The target was the large ribosomal subunit protein uL13 from Pyrococcus furiosus.

Target sequence: MRIINAEGLILGRLASKVAKMLLEGEEVVIVNAEKAVITGNRDVIFKKYKQRTELRTLTNPRRGPFYPKRSDEIVRRTIRGMLPWKTDRGRKAFKRLKVYVGIPKEFQGKELETIIEAHVSRLSRPKYVTVGEVAKFLGGKF

The design began as a 70-residue minibinder: DDEEYEEWFENMFGNMENIDFDDEEKFERLYRKARRAFRRTKEKRGIDVIFKIFEAFFDAYDEDEEFNFD

In silico complex, binder last:
Amino acid sequence: MRIINAEGLILGRLASKVAKMLLEGEEVVIVNAEKAVITGNRDVIFKKYKQRTELRTLTNPRRGPFYPKRSDEIVRRTIRGMLPWKTDRGRKAFKRLKVYVGIPKEFQGKELETIIEAHVSRLSRPKYVTVGEVAKFLGGKF
Amino acid sequence: DDEEYEEWFENMFGNMENIDFDDEEKFERLYRKARRAFRRTKEKRGIDVIFKIFEAFFDAYDEDEEFNFD
């Protein structure tokens, strides 16, 4: 089992690394999901995520795909998209994933891992928002 | 199975929910390069290959660098 601290990690890069771990059979816990970051222009990012939540009401009279407004579910959904989740392998991999806002008591005092390759400090021009900021903008509660 | 891996690649890169970007033209240009690399690879459709292509995509997109993949 690997416990990954999402603070400062670029969401797409974090999700790619975690998806690979899950497909290799590892159990993964992500903590501080609200502190993961999304690179790019703040207004553009907010508009994109807002549009995702509105697709189910505008695209089809029947309900389209629900897009989550909570930090932990946003991270979980991003990782799901990087798995072959329509297959048994992908669904089993996804079941090995747990994502949390903050650090639950059961993981306090345990060794937390970071992913250096995903850290926002690698960017020469760091423009970003946190997943928590996106969730708040969408009207979600942490 | 080859169909499984091709569908996975398309979902992973073609689903805008999964890729955080603020420049659609840049995304589409880099996506075309990533797709071409995926189709060319000798180790085609292994776990490592797909994630290496995805890493090259992110390096090019986030840091305004050229897409480089062997």

The site on the target was largely helical and rich in basic residues, including R13, K20, K48 and R52, with nonpolar surface at A19, L23, M82 and P84. The binder met it mainly through its first and third helices. All structures and changes in binding described here were computational predictions, not experimental observations.

The first variant changed W to F at position 8 and D to A at position 22. Binder W8 had lain against target L23, L83 and P84 and hydrogen-bonded to the M82 backbone, while binder D22 had bonded to the target's N41 backbone. The pair was predicted to destabilize the complex greatly. No reliable pose emerged, although neither new side chain could have made the original bond.

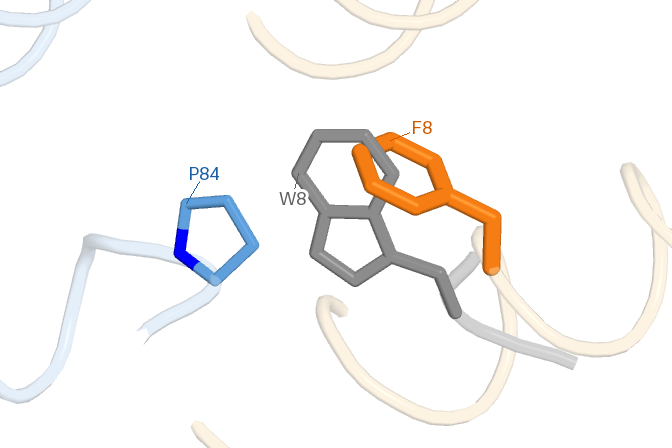
W to F at binder position 8 near target P84, with the earlier binder overlaid on the new pose (old side chain gray, new orange, target residues blue). Here and below, any dashes link polar atoms that lie close in one sampled model; the text counts only contacts that most of the models share.

Returning to the starting design, a variant changed W to H at position 8, beside target M82, and D to E at position 62, which had formed a salt bridge with target R13. It was expected to be a stronger binder and became the best design so far. Histidine kept the M82 bond with a smaller ring, while the longer glutamate kept its bridge and also reached target T39 and L123. Either change could have supplied the gain.

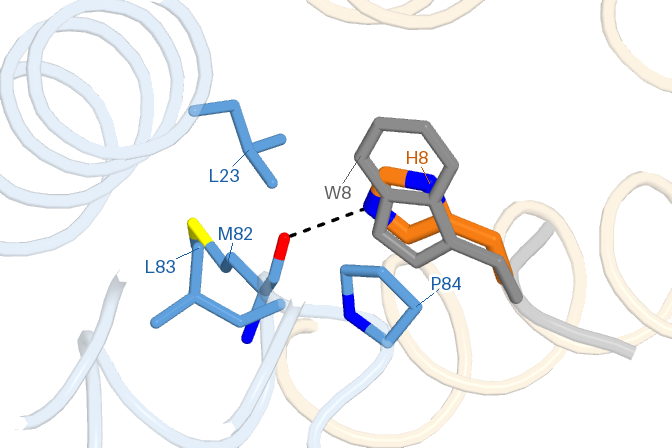
W to H at binder position 8, with target L23, M82, L83 and P84.

On that background came N to T at position 15, which had touched target G81, and F to M at position 54, which had covered target G12, S16 and M82. Predicted affinity was essentially unchanged, and neither was kept. Threonine met target T78, perhaps offsetting a methionine that only grazed S16.

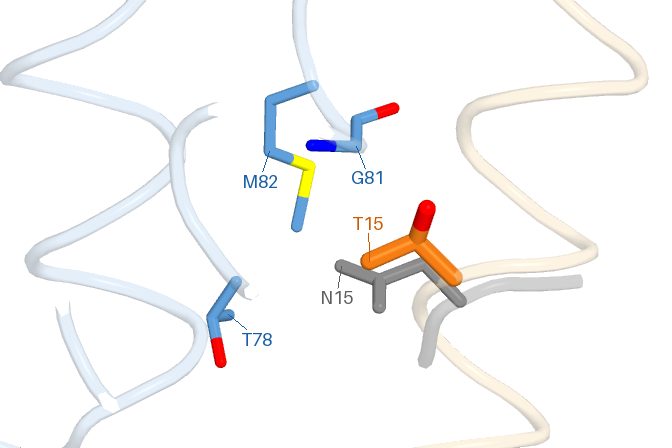
N to T at binder position 15, with target T78, G81 and M82.

D to Y at position 20 replaced a hydrogen-bond partner of the target's G12 backbone, and F to E at position 51 replaced a ring seated against target S16, A19, K20 and L23. Together they were expected to reduce affinity sharply. The binder shifted, with tyrosine against target K48, Y49 and R52 and glutamate paired with K17 and K20. Those salt bridges probably could not replace the nonpolar packing.

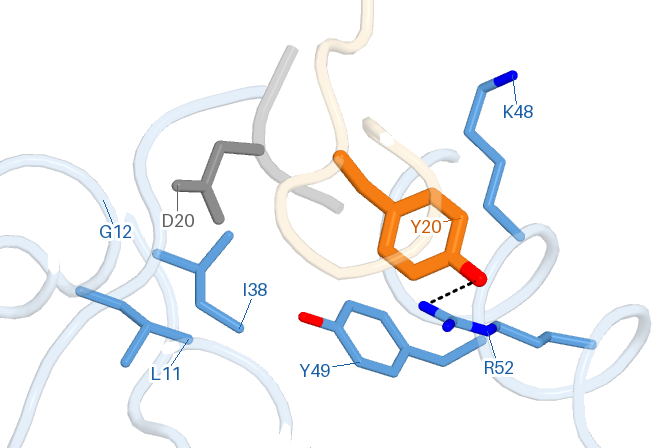
D to Y at binder position 20, with target G12, K48, Y49 and R52.

The same positions were varied by D to E at position 20 and F to Y at position 51, alongside E to G at position 63, which had skimmed target R122 to S124. A weaker binder was expected. Glutamate bonded to the target backbone at L11 and G12, and tyrosine kept the ring's contacts while bonding to M82. These contacts did not explain the loss, though glycine may have loosened the third helix.

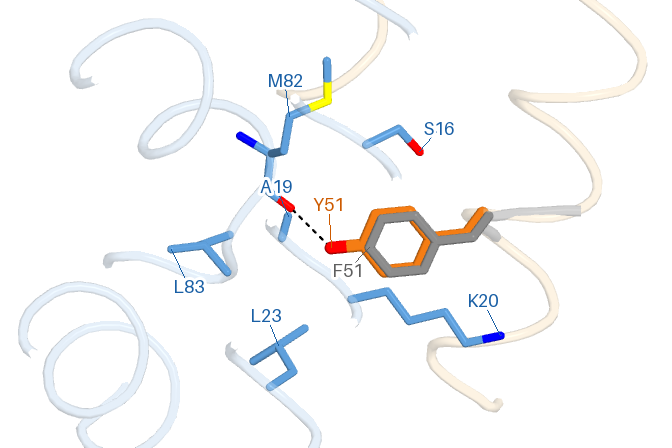
F to Y at binder position 51, with target S16, A19, K20, L23 and M82.

Another variant combined N to Q at position 18, D to H at position 22, D to E at position 59 and E to Y at position 62. The first two had bonded to target R52 and N41, respectively, and the others had both paired with R13. The set was predicted to destabilize the complex. Tyrosine packed broadly, but neither position 59 nor 62 retained its salt bridge, a plausible cost beside an arginine.

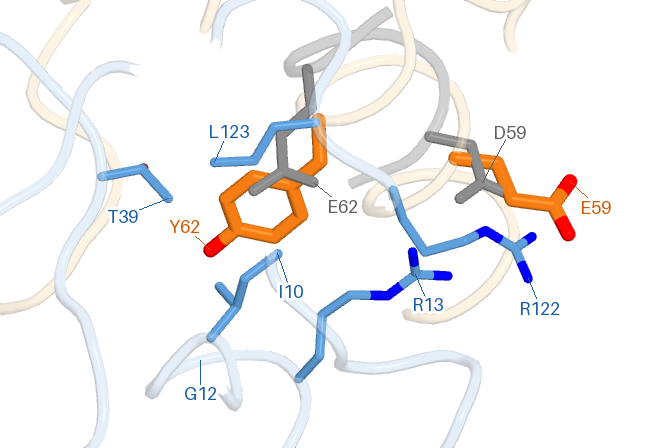
E to Y at binder position 62 and D to E at 59, with target R13, T39, R122 and L123.

D to G at position 22, in the loop touching target G40, N41 and V44, was paired with F to Y at position 58, which had rested on target I10, G12 and R13. This was expected to reduce affinity. Tyrosine preserved those contacts whereas glycine held none, suggesting a cost in the loop.

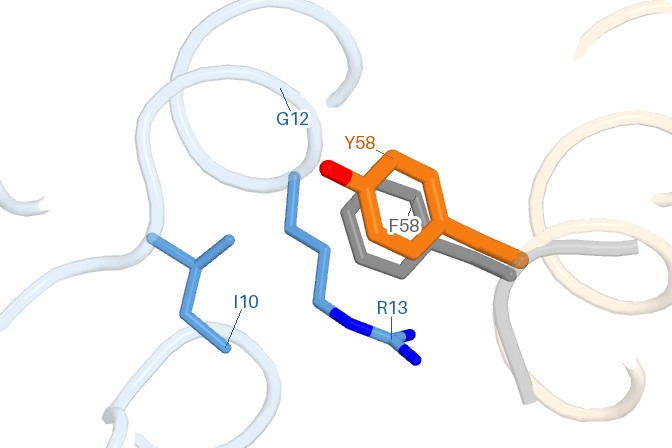
F to Y at binder position 58, with target I10, G12 and R13.

Next came H to V at position 8, M to R at position 16, F to Q at position 21 and D to V at position 22. The first two had contacted target M82, and the others had bonded to K48 and N41, respectively. The variant was expected to be a much weaker binder. Its pose moved, glutamine settled on target T39 and G40, and the bonds to M82 and N41 disappeared. An added arginine may also have suited this basic surface poorly.

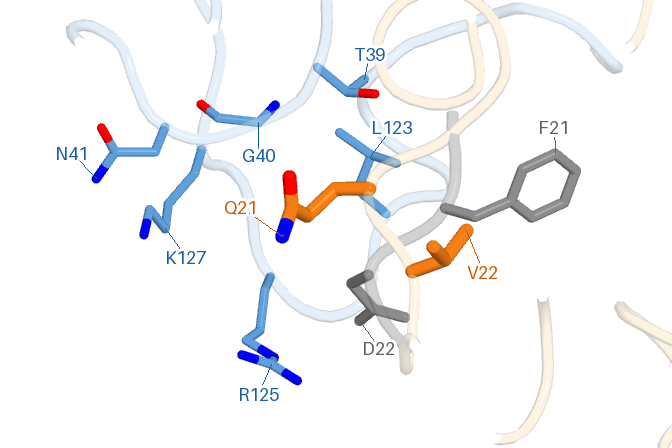
F to Q at binder position 21 and D to V at 22, with target T39, G40 and N41 and the earlier binder overlaid on the new pose.

D to V at position 22, F to N at position 54 and F to Y at position 58 altered residues that had met target N41, M82 and R13, respectively. Destabilization of the complex was predicted. Valine touched target V44 and I45 without the N41 bond, tyrosine lost I10, and asparagine bonded only to S16, probably a poor exchange for the ring's packing.

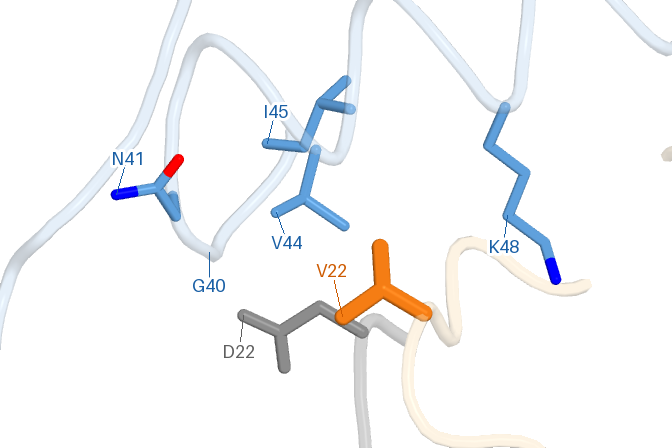
D to V at binder position 22, with target N41, V44 and I45.

F to Y at position 58, beside target R13, was also tried with N to K at position 18, whose backbone had bonded to target R52. The pair was expected to reduce affinity greatly. The binder could not be placed with confidence, leaving no contacts to explain the loss.

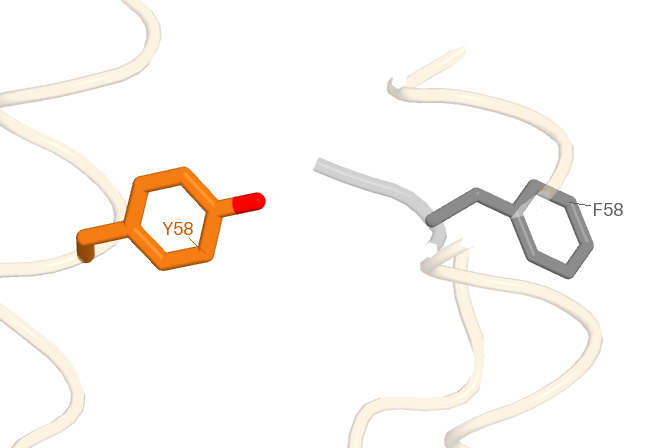
F to Y at binder position 58, with the earlier binder overlaid on the new pose.

A further variant changed E to W at position 7, I to V at position 47, F to L at position 51 and E to Y at position 62. The glutamates had paired with target K86 and R13, and the other two had touched L23. It was predicted to destabilize the complex severely, and its pose was uncertain. Removing salt bridges while shrinking nonpolar side chains may have weakened several anchors at once.

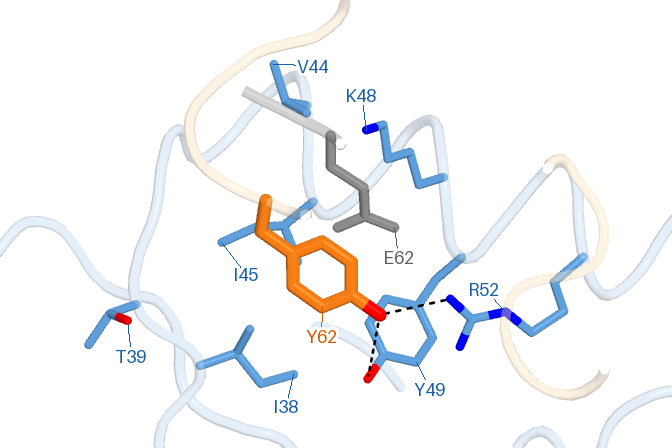
E to Y at binder position 62, with target V44, K48 and Y49 and the earlier binder overlaid on the new pose.

E to Q at position 17, whose backbone had bonded to target K48, accompanied I to W at position 19, which had touched target Y49 and T78. Affinity was expected to stay about the same, so the variant was set aside. Glutamine kept the backbone bond, and tryptophan additionally reached target R52, Y67 and R77, yet the broader contact brought no clear benefit.

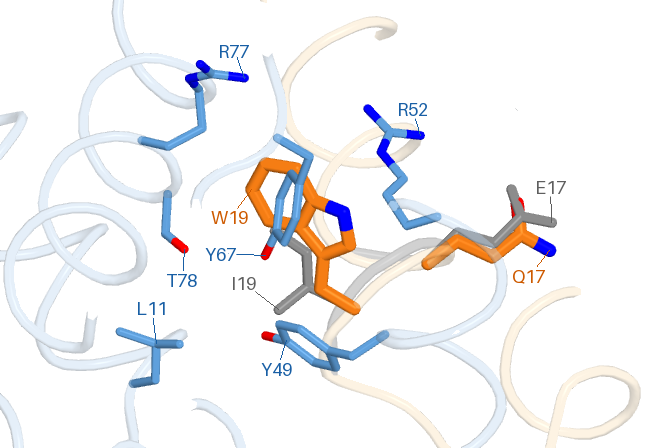
I to W at binder position 19 and E to Q at 17, with target Y49, R52, Y67 and R77.

D to M at position 22 and E to M at position 62 replaced the acidic partners of target N41 and R13. A far weaker binder was expected, and no dependable pose was found. Methionine presumably could not stand in for those polar interactions.

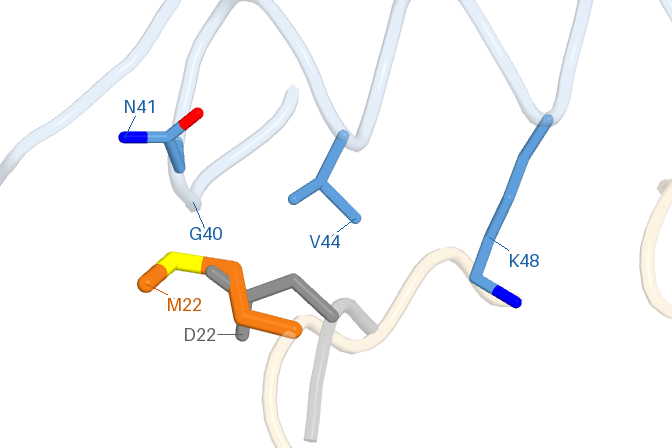
D to M at binder position 22, with target G40, N41, V44 and K48.

N to V at position 15, next to target G81, was combined with F to T at position 54, which had lain on target G12, S16 and M82. The changes were predicted to destabilize the complex strongly. The pose was unresolved, but losing the ring and placing beta-branched residues in helices could both have contributed.

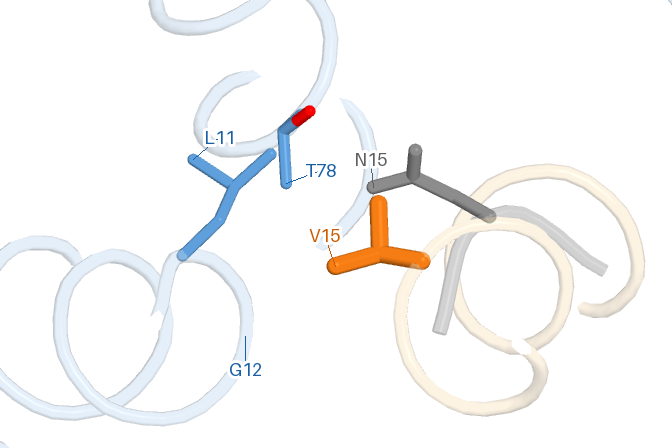
N to V at binder position 15, with target L11, G12 and T78 and the earlier binder overlaid on the new pose.

I to E at position 19 replaced a contact with target Y49 and T78, and E to F at position 62 replaced a salt bridge to R13. This combination was expected to reduce affinity. Glutamate bonded to target T78, and phenylalanine lay against I10, R13, T39 and L123. The new packing may not have repaid the lost charge pairing.

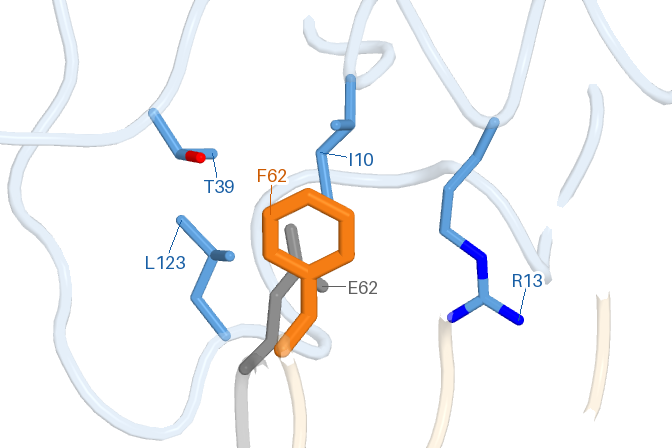
E to F at binder position 62, with target I10, R13, T39 and L123.

The following variant changed N to K at position 18, I to W at position 19, D to V at position 20 and E to D at position 24. The first three had contacted target R52, Y49 and G12, respectively, while binder E24 had no stable partner. It was predicted to stabilize the complex slightly and became the best design so far. Tryptophan lay against target Y49, R52 and Y67, valine touched G12, and aspartate paired with K48. Together these may have outweighed placing lysine near the like charge of target R52.

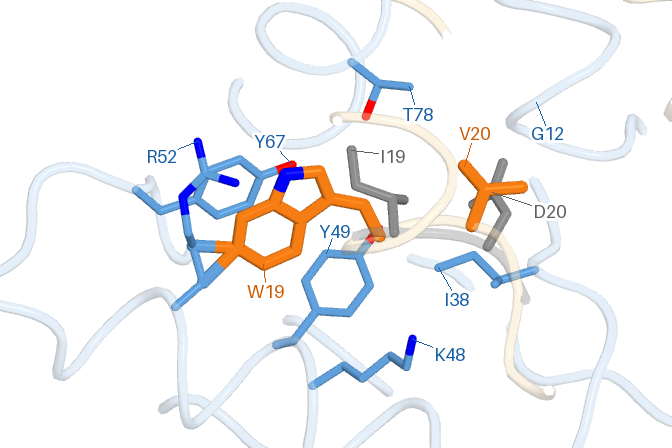
I to W at binder position 19 and D to V at 20, with target G12, Y49, R52 and Y67.

That design then received E to Q at position 17, F to L at position 58 and E to D at position 63. The old residues had, in turn, bonded to target K48, covered I10, G12 and R13, and brushed R122 and L123. The changes were expected to enhance affinity slightly and were carried forward. The backbone bonds to target K48 and R13 survived, and binder N15 gained a bond to target G81 as binder F51 reached M82, suggesting a subtly closer fit.

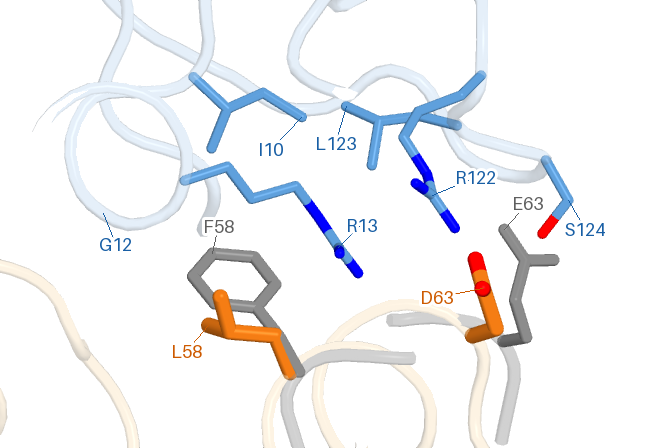
F to L at binder position 58 and E to D at 63, with target I10, R13, L123 and S124.

From there, a variant changed E to D at position 7, H to M at position 8 and Q to D at position 17, the respective partners of target K86, M82 and K48. It was expected to be a weaker binder. Binder D17 paired with target R77, but the shorter acid at position 7 scarcely reached K86, and methionine touched L23 and P84 without bonding to M82. Those losses probably dominated.

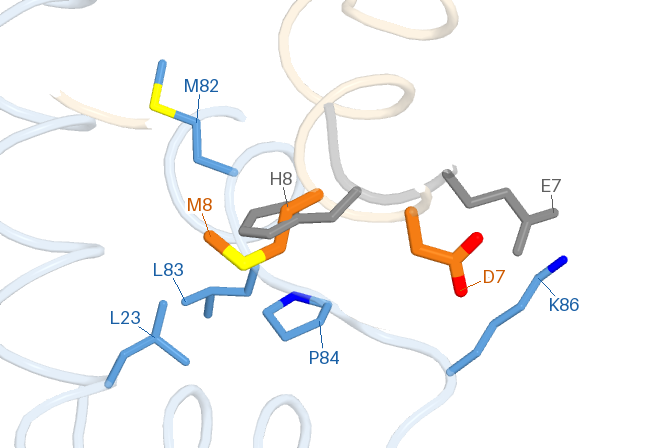
H to M at binder position 8 and E to D at 7, with target L23, M82, P84 and K86.

The best design overall therefore differed from the start by carrying H8, Q17, K18, W19, V20, D24, L58, E62 and D63. It was expected to be a much stronger binder than the starting design, although its modelled interface was only moderately confident.

Final sequence: DDEEYEEHFENMFGNMQKWVFDDDEKFERLYRKARRAFRRTKEKRGIDVIFKIFEAFLDAYEDDEEFNFD

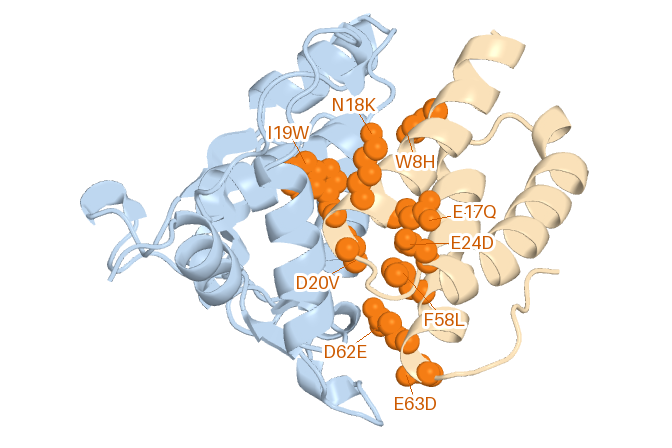
The whole final complex, with the target pale blue, the binder pale orange and side chains that differ from the start as orange spheres.

Because changes always came in groups, the preferences at individual positions remained inferences. The predictions favored a nonpolar center, with binder F51 and a large hydrophobic residue at position 54 against the target's S16 to L23 helix and M82. Around it they favored acidic binder residues facing basic target ones: positions 55, 59 and 62 around R13, 48 at K20, 7 at K86 and 24 at K48. They also favored side chains able to bond to the target backbone, namely histidine at position 8 and aspartate at position 22. Tryptophan at position 19 and leucine at position 58 were accommodated, without evidence that either helped alone. The combinations to avoid, by these predictions, were those that replaced binder D22 or F51, removed the acid at position 62 or the hydrogen-bond donor at position 8, or introduced a small polar residue at position 54 or tyrosine at position 58.